Side-chain changes in a minibinder against 2-hydroxychromene-2-carboxylate isomerase

The starting design was a 72-residue minibinder with two main helices, and it had no position on its target that could be modelled with confidence. That target was 2-hydroxychromene-2-carboxylate isomerase from Pseudomonadota. All the structures and binding outcomes described here came from computation, and none was measured.

Target sequence: MSRVIDYFLAPHSPWTYLGHERFVAIAREAGATVRPIPIDLLKLFSVSGGLPLSQRPAQRQAYRLLELRRFSRHLGMPMHVEPTFFPVVPHAAARLIIAVDEADGAEAALRLTGALLRAVWEQQRDIADAATLTAILGEQALPAERLARSAADDIGARYDANTQRAIDASLFGAPSYVIDGELFWGQDRLDFVQRALAADRP

Starting binder: MLTPEERQERRERLAENLRVQAVYVKRIVSFEAKLANPGGLTKEEKMQIIRFLEAIIQHLARLMEEARRLAQ

Folding the sequences together gives this model.
């Protein structure tokens, strides 16, 4: 029957932003079921040998900015590579995606994910701000009550469990796509994701 | 010698750069206030705020370097 894709994401990740719309289109065209899984990237980095951005060598920080500009131009995606509200505390936005997935389903959660990513990378908005999150819910035709729901302890526990699941699966960044246990990491691996979803696998 | 249009573009870019710098200064003050009165923050949450401060300061430094270039 339909293939299932575990989509590990962070709502403030520039690489998640660059790949999100293409990934959703690929999954839709393949008739695949997407499970959006927001994770805590800083926690993942702390146990997988990754460095927070500010602690990376200057050469790698510069190359990151160069690559963001390169992909923004290549993909025709408008992007502020150094947006006003980045870094940003992502937890409220990530929990909101979990609450929307629970109540409104994966397509609504993916739509919200795209809106949160655009808020950071296109719109100079603060996704750590509750009024901003409420506004984004309204723009996506989602109930404002999802924000209150997202603050519940059980949603927080699911966010923590998602992050632990990523650690246990040996993930080390976002976006990550897992299909039949096979890991694909990065927005620049979506051609391999598309091939993996094809019916004619060897 | 820059054209009038090029000088106007640089002024507009500099004004936006300075506006963003002001936002970052406000964010630094806000995070420092949270650390000074942590009220229930875990050790991990305090460390995350410190790492965010480090990143914001690094980004502010890049904005200041850009402002210097635009002022030349």
């Amino acid at each position: 029957m339909s293939r299932v894709i575990d989509y590990f994401l962070a709502p403030h990740s520039p690489w998640t932003y660059l790949g999100h719309e293409r990934f959703v289109a690929i999954a839709r065209e393949a008739g695949a079921t997407v499970r959006p899984i927001p994770i805590d990237l800083l926690k993942l980095f702390s146990v997988s040998g990754g460095l927070p951005l500010s602690q990376r060598p200057a050469q790698r920080q510069a190359y990151r900015l160069l690559e963001l500009r390169r992909f923004s131009r290549h993909l025709g995606m408008p992007m502020h590579v150094e947006p006003t509200f980045f870094p940003v505390v992502p937890h409220a936005a990530a929990r909101l995606i979990i609450a929307v997935d629970e109540a409104d389903g994966a397509e609504a959660a993916l739509r919200l994910t795209g809106a949160l990513l655009r808020a950071v990378w296109e719109q100079q908005r603060d996704i750590a701000d509750a009024a901003t999150l409420t506004a984004i819910l309204g723009e996506q035709a989602l109930p404002a009550e999802r924000l209150a729901r997202s603050a519940a302890d059980d949603i927080g526990a699911r966010y923590d469990a998602n992050t632990q699941r990523a650690i246990d699966a040996s993930l080390f960044g976002a976006p990550s796509y897992v299909i039949d246990g096979e890991l694909f990491w990065g927005q620049d691996r979506l051609d391999f994701v598309q091939r993996a979803l094809a019916a004619d696998r060897p | 010698m820059l054209t009038p249009e090029e000088r106007q573009e640089r002024r507009e870019r500099l004004a936006e750069n300075l506006r963003v710098q002001a936002v970052y200064v406000k964010r630094i003050v806000s995070f420092e206030a949270k650390l000074a009165n942590p009220g229930g923050l875990t050790k991990e949450e305090k460390m995350q705020i410190i790492r965010f401060l480090e990143a914001i300061i690094q980004h502010l430094a890049r904005l200041m370097e850009e402002a210097r270039r635009l002022a030349q």

Each variant was made from the best design up to that point, called the parent sequence, and compared with it. Every change was in the binder.

1. His59→Lys, in the second helix, was predicted to stabilize the complex greatly. The binder now took up a defined pose, with Lys59 hydrogen bonding to the backbone of target Pro83, Thr84 and Phe86 and resting against Pro87. These residues belong to one loop, whose carbonyl oxygens are natural partners for an ammonium group. Lysine probably succeeded because it carries three hydrogen-bond donors on the end of a long, flexible arm, whereas histidine is shorter, stiffer and often uncharged. This variant became the parent sequence.

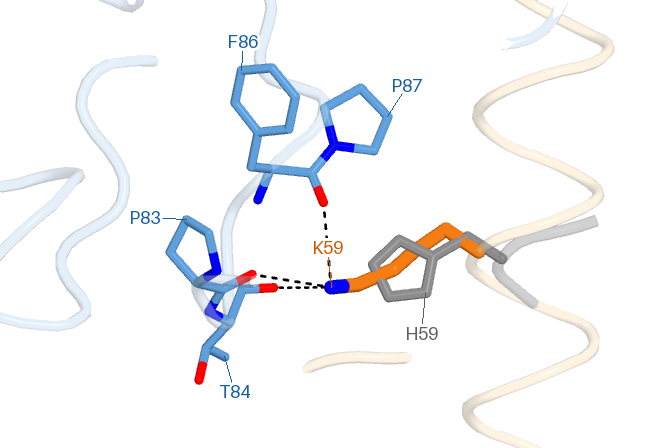
His59→Lys beside target Pro83, Thr84, Phe86 and Pro87, with the old binder laid onto the new pose; in the close-ups the old side chain is gray, the new one orange and the target's residues blue. Dashes in these pictures mark polar contacts in a single prediction; the text goes by what most predictions agree on, which may be fewer bonds.

2. Lys59→Met was expected to reduce affinity sharply. The binder no longer settled in any reliable position. Methionine has much of lysine's length and flexibility but cannot donate hydrogen bonds to the target loop, which suggested that the charged tip mattered more than the contact with Pro87. Lys59 was retained.

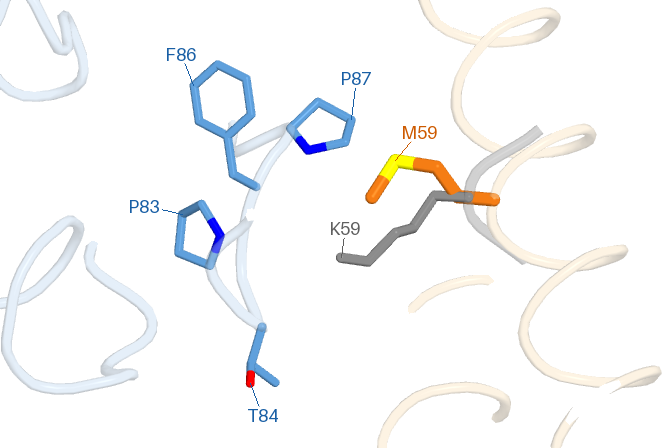
Lys59→Met laid onto the parent's pose, with target Pro83, Thr84, Phe86 and Pro87.

3. With Ala55→Tyr, the design was expected to be a weaker binder. Ala55, one turn from Lys59, had lain against target Pro87. The tyrosine kept that contact and also reached target Leu53 and Ser54, but the pose shifted. In the binder's first helix, Val23 and Arg27 picked up contacts with target Thr84 and Phe85, while Val20 lost both residues and Tyr24 lost its hydrogen bond to the Phe86 backbone. The ring apparently could be accommodated only by reseating the binder, and the change was dropped.

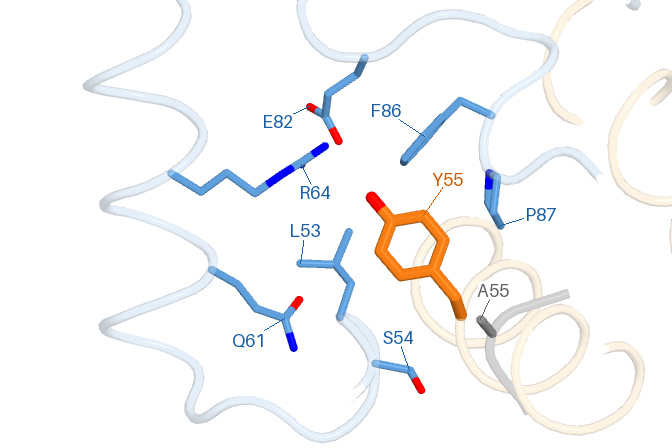
Ala55→Tyr with target Leu53, Ser54, Gln61, Arg64, Glu82, Phe86 and Pro87.

4. Lys59→Leu was predicted to destabilize the complex severely. As with methionine, no dependable pose remained. Leucine suits a helix and could in principle lie against a proline, but it offers nothing to the backbone oxygens of target Pro83, Thr84 and Phe86. A second hydrophobic replacement thus pointed to a polar role for position 59, and the parent sequence stood.

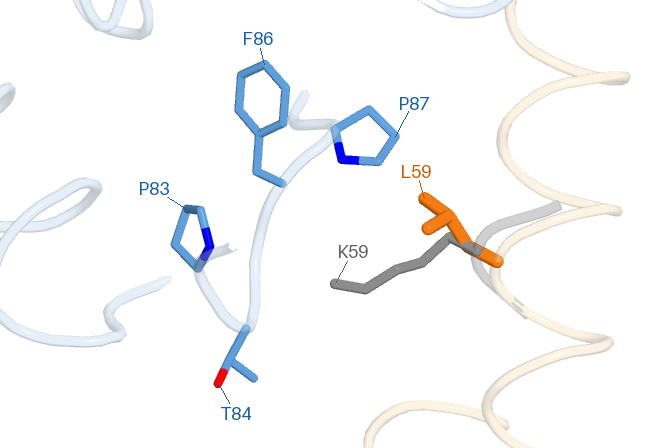
Lys59→Leu superimposed on the parent's pose, beside target Pro83, Thr84, Phe86 and Pro87.

5. Tyr24→Phe, in the first helix, was expected to reduce affinity. The tyrosine had hydrogen bonded to the backbone of target Phe86 and Pro87 and leaned on Pro87. Phenylalanine touched Thr84, Phe86 and Pro87 but, lacking the hydroxyl, made neither bond. Elsewhere, binder Gln48 gained a hydrogen bond to target His91, and binder Val20 lost touch with Phe85. The wider ring contact seemed a poor exchange for the hydroxyl, so Tyr24 stayed.

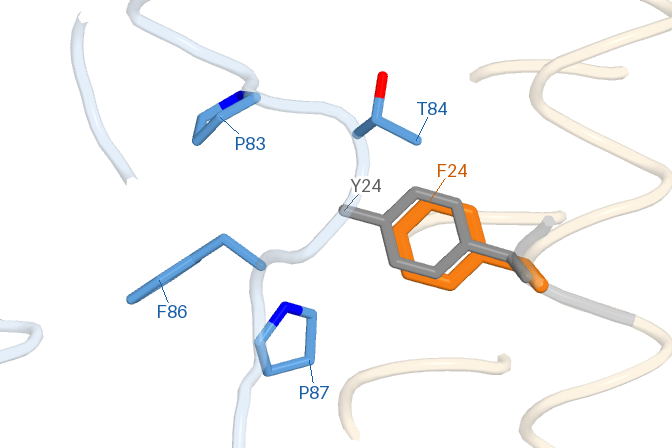
Tyr24→Phe near target Pro83, Thr84, Phe86 and Pro87, with the old binder laid onto the new pose.

6. Arg51→Leu, in the second helix, was expected to enhance affinity. Arginine had lain along target Pro52 and Gln55 without forming a salt bridge, and leucine touched only Pro52. Nearby, binder Glu44 formed a salt bridge with target Lys43, binder Gln48 hydrogen bonded to His91, and binder Phe52 traded its contact with Pro87 for one with Pro90. A compact nonpolar group may have suited the proline ring better than a long charged one, and may have let this end of the helix settle. Leu51 joined Lys59 in the parent sequence.

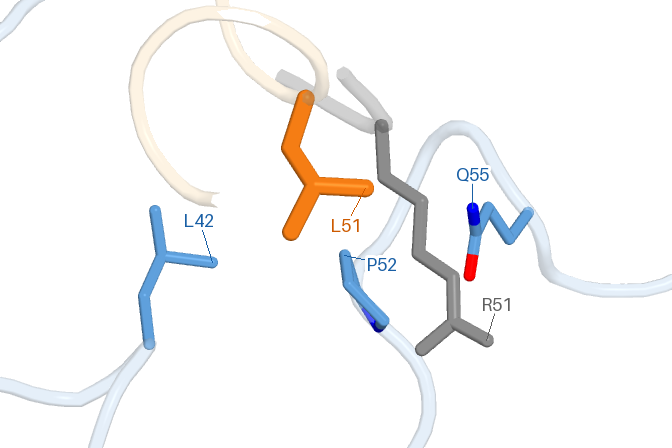
Arg51→Leu with target Leu42, Pro52 and Gln55.

7. Gln8→Ala/Glu16→Ile gave what was expected to be a stronger binder. Both positions lie in the first helix, and neither made a lasting contact with the target before or after, so the contacts did not explain the gain. An effect on the binder's own fold is possible, since alanine favors helices, as is an effect of removing a negative charge. The two changes were not tested separately, and both were carried forward.

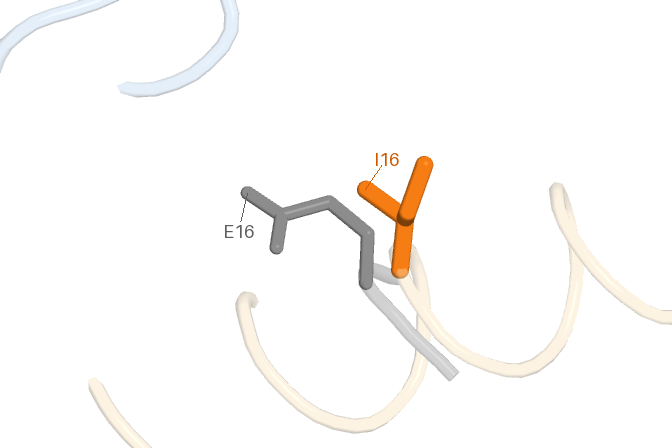
Glu16→Ile, with no target residue near enough to be drawn.

8. Ala55→Thr was predicted to destabilize the complex strongly. Threonine met target Pro87 as alanine had, but the first helix's contacts changed. Binder Tyr24 lost its bond to the Pro87 backbone, gained one to Pro83 and touched Thr84; Val23 replaced Val20 against Thr84; and Phe31 left target Val89. Both replacements for Ala55 had disturbed the neighboring helix, suggesting there was little spare room. Size alone could not explain why threonine fared worse than tyrosine, but its branching close to the backbone is awkward in a helix and may have added to the cost. Alanine was kept.

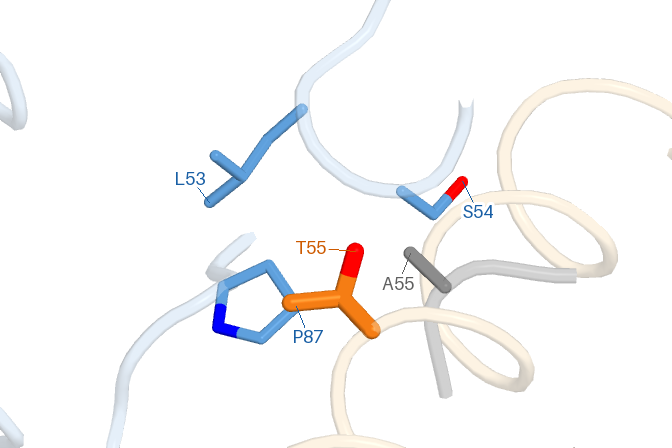
Ala55→Thr next to target Leu53, Ser54 and Pro87.

9. For Phe31→Trp, a much weaker binder was expected. Both rings, late in the first helix, rested on target Val89, and no other contact changed, leaving the size of the loss unexplained. The larger indole may have fitted poorly against the valine or within the binder itself. The parent sequence kept its phenylalanine.

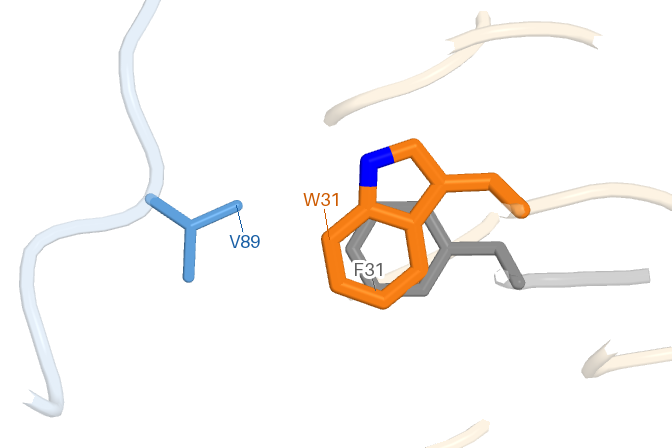
Phe31→Trp beside target Val89.

10. Val20→Thr/Gln48→Glu was expected to reduce affinity greatly. Thr20 still touched target Thr84, though with a hydroxyl in place of one methyl group. Gln48, early in the second helix, had hydrogen bonded to target Asp40 and His91 and lain against Leu42. Glutamate kept a bond to His91 but lost the one to Asp40 and brought a negative charge close to that carboxylate. Binder Phe52 also gained a contact with Val88. Repulsion from Asp40 was a plausible cause, although the two changes could not be disentangled. Neither was adopted.

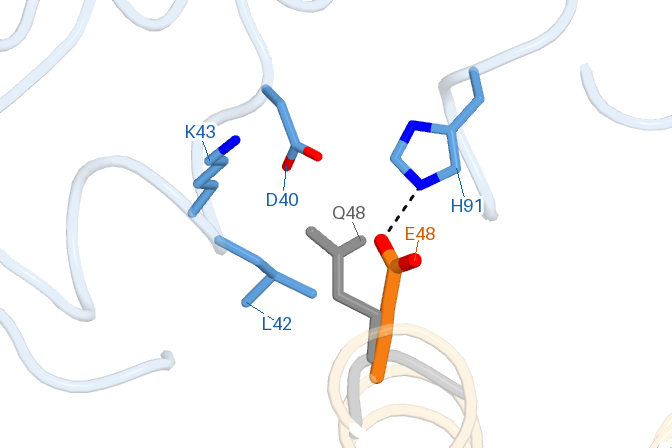
Gln48→Glu with target Asp40, Leu42, Lys43 and His91.

11. A large loss of affinity was expected for Val20→Thr/Ala55→Thr. Thr20 only grazed target Thr84, while Thr55 stayed on Pro87. Binder Tyr24 gave up both of its original backbone bonds for one to Pro83, Val23 moved onto Thr84, and Phe31 lost target Val89. This closely resembled the effect of Ala55→Thr alone, which could account for the result without any contribution from Thr20. The parent sequence was unchanged.

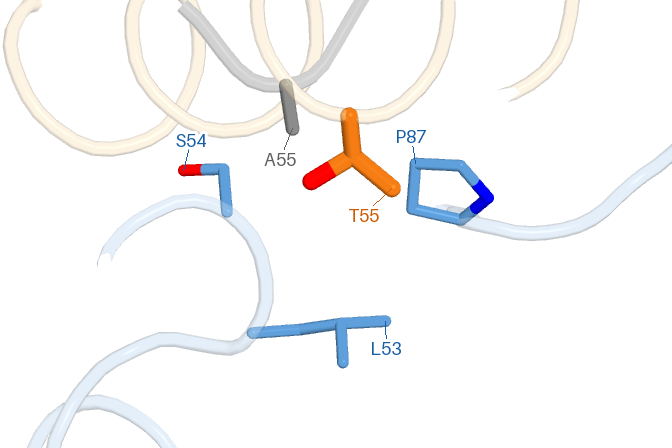
Ala55→Thr, from the variant that also carried Val20→Thr, with target Leu53, Ser54 and Pro87.

12. Lys59→Tyr was predicted to destabilize the complex markedly. The lysine had bonded to three backbone positions of the target loop while lying along Phe86 and Pro87; with tyrosine, the binder could not be placed reliably. Tyrosine can donate a hydrogen bond, but a single neutral hydroxyl on a rigid ring presumably could not replace an ammonium group. Taken with the original histidine, this suggested that polarity alone was insufficient. Lysine remained.

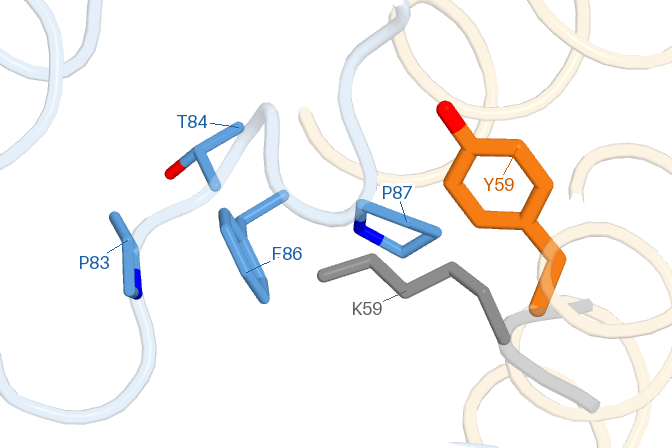
Lys59→Tyr laid onto the parent's pose, with target Pro83, Thr84, Phe86 and Pro87.

13. Phe52→Pro/Lys59→Tyr was expected to be a far weaker binder. Again no defined pose emerged. The parent's Phe52 had sat against target Leu42, Val89 and Pro90, so this variant removed a hydrophobic contact as well as the lysine's hydrogen bonds. Because Lys59→Tyr had abolished the pose by itself, the proline's share could not be judged from this pair, and both changes were discarded.

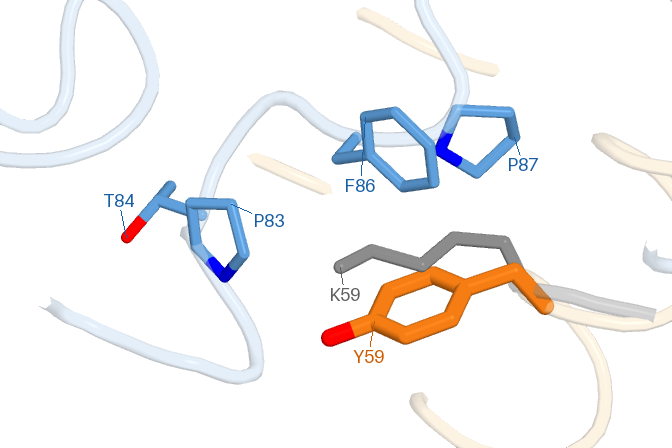
Lys59→Tyr, from the variant that also carried Phe52→Pro, overlaid on the parent's pose beside target Pro83, Thr84, Phe86 and Pro87.

14. Tyr24→Trp was expected to reduce affinity substantially. Tryptophan spread over target Phe85, Phe86 and Pro87 and hydrogen bonded to the Thr84 backbone, but tyrosine's bonds to Phe86 and Pro87 were gone. Binder Val23 lost its contact with Phe85, and binder Phe52 gained one with Val88. As with phenylalanine, more aromatic contact did not compensate. The site appeared to need a donor exactly where tyrosine holds its hydroxyl, and Tyr24 was retained.

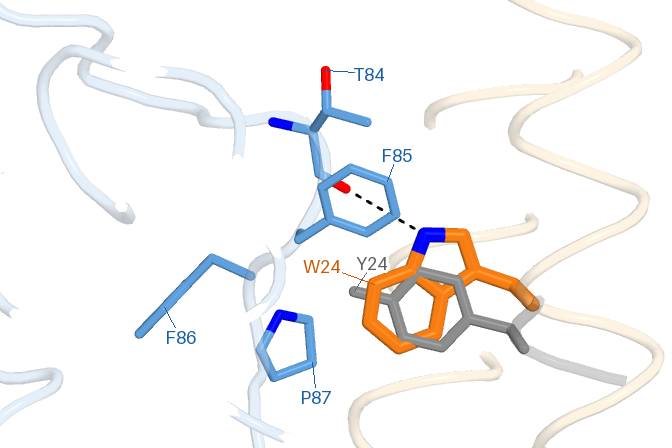
Tyr24→Trp with target Thr84, Phe85, Phe86 and Pro87.

15. Gln48→Glu/Ala55→Thr was predicted to destabilize the complex greatly. Glu48 kept contact with target Leu42 and a hydrogen bond to His91, but faced Asp40 with a like charge where glutamine had made a bond. Thr55 remained on Pro87, and the familiar rearrangement followed: binder Tyr24 switched from the Phe86 and Pro87 backbone to Pro83, and Val23 replaced Val20 on Thr84. Since Ala55→Thr was very damaging alone, the glutamate's own cost stayed uncertain. Neither change was kept.

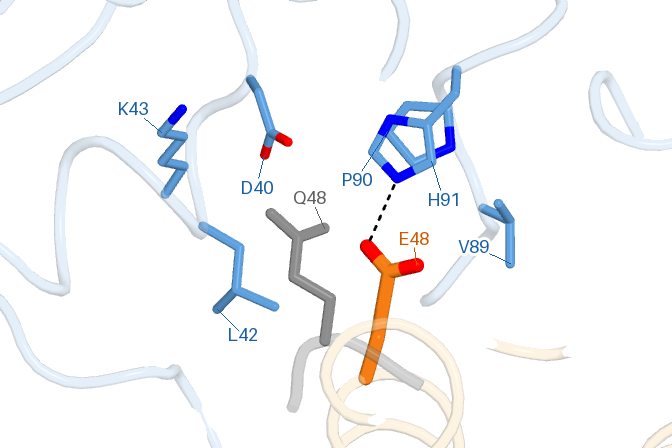
Gln48→Glu among target Asp40, Leu42, Lys43, Val89, Pro90 and His91.

16. With Val20→Thr/Phe52→Leu, the design was expected to be a much weaker binder. Thr20 still met target Thr84, but Leu52 lay on Pro87 and Val88 instead of the Leu42, Val89 and Pro90 patch that phenylalanine had covered. Binder Tyr24 lost its bond to Pro87 and gained bonds to Pro83 and Thr84, Lys59 lost its bond to Thr84, and Glu54 lost one to target Gln55. Leucine may have been too short to span the patch, though Thr20 could also have contributed. The parent sequence stood.

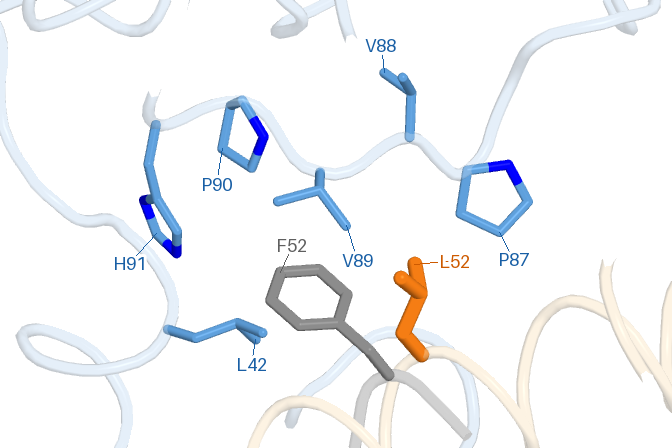
Phe52→Leu with target Leu42, Pro87, Val88, Val89, Pro90 and His91.

17. Phe52→Pro by itself was expected to reduce affinity steeply. The binder still docked, but the proline reached only target Leu42, leaving Val89 and Pro90. Binder Leu51 gained a contact with Leu42, while Gln48, one turn away, lost its hydrogen bonds to both Asp40 and His91. Proline removes the aromatic surface and lacks the backbone NH that a helix relies on, so local distortion probably compounded the lost packing. The change was not kept.

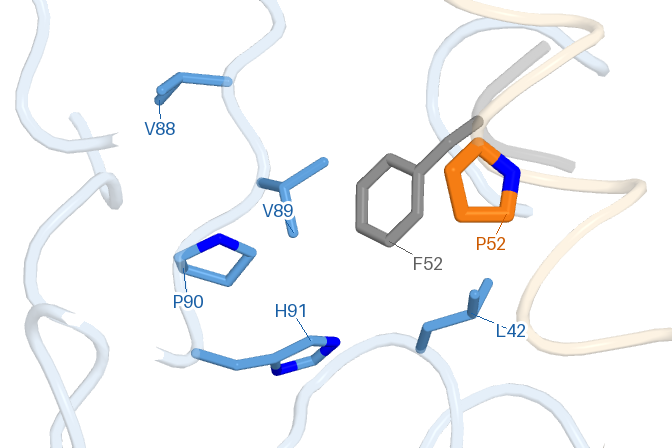
Phe52→Pro with target Leu42, Val88, Val89, Pro90 and His91.

The best design overall was variant 7, which carried Gln8→Ala/Glu16→Ile/Arg51→Leu/His59→Lys. It had a confidently modelled interface and was expected to be a far stronger binder than the starting design.

Final binder: MLTPEERAERRERLAINLRVQAVYVKRIVSFEAKLANPGGLTKEEKMQIILFLEAIIQKLARLMEEARRLAQ

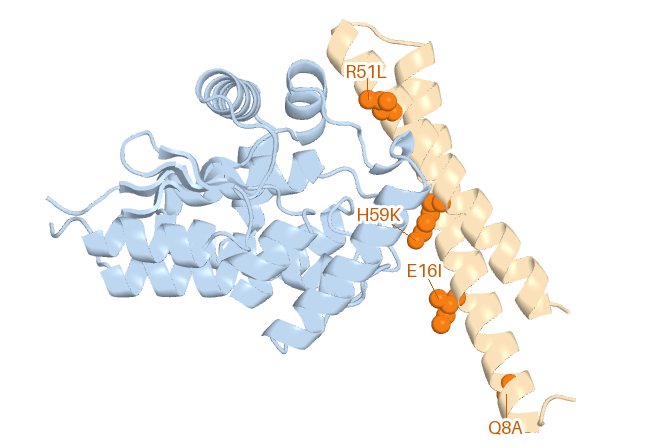
The whole final complex, with the target pale blue, the binder pale orange and the side chains that differ from the start as orange spheres.

The predictions favored, above all, a binder that hydrogen bonds to the backbone of the target loop from Pro83 to Pro87. That called for lysine at binder position 59, the only residue tried there that gave a defined pose, and tyrosine at 24, with its hydroxyl reaching Phe86 and Pro87. A small alanine was preferred at 55, against Pro87. Nonpolar contacts surrounded these, with binder Phe52 on target Leu42, Val89 and Pro90, Phe31 on Val89, and Leu51 on Pro52. Glutamine at 48, bridging target Asp40 and His91, and valine at 20, on Thr84, also looked preferable, though each was changed only in combination. Binder Val23 on target Phe85, Arg27 paired with Asp126, and Glu54 and Gln58 bonding to Gln55 and Ser54 completed the modelled interface but were never varied.

The predictions argued against removing the charged tip at 59 or the hydroxyl at 24, enlarging position 55, placing tryptophan at 24 or 31, putting proline at 52 and, less certainly, setting an acidic side chain beside target Asp40. On this surface, touching more target residues counted for less than keeping the backbone hydrogen bonds in place.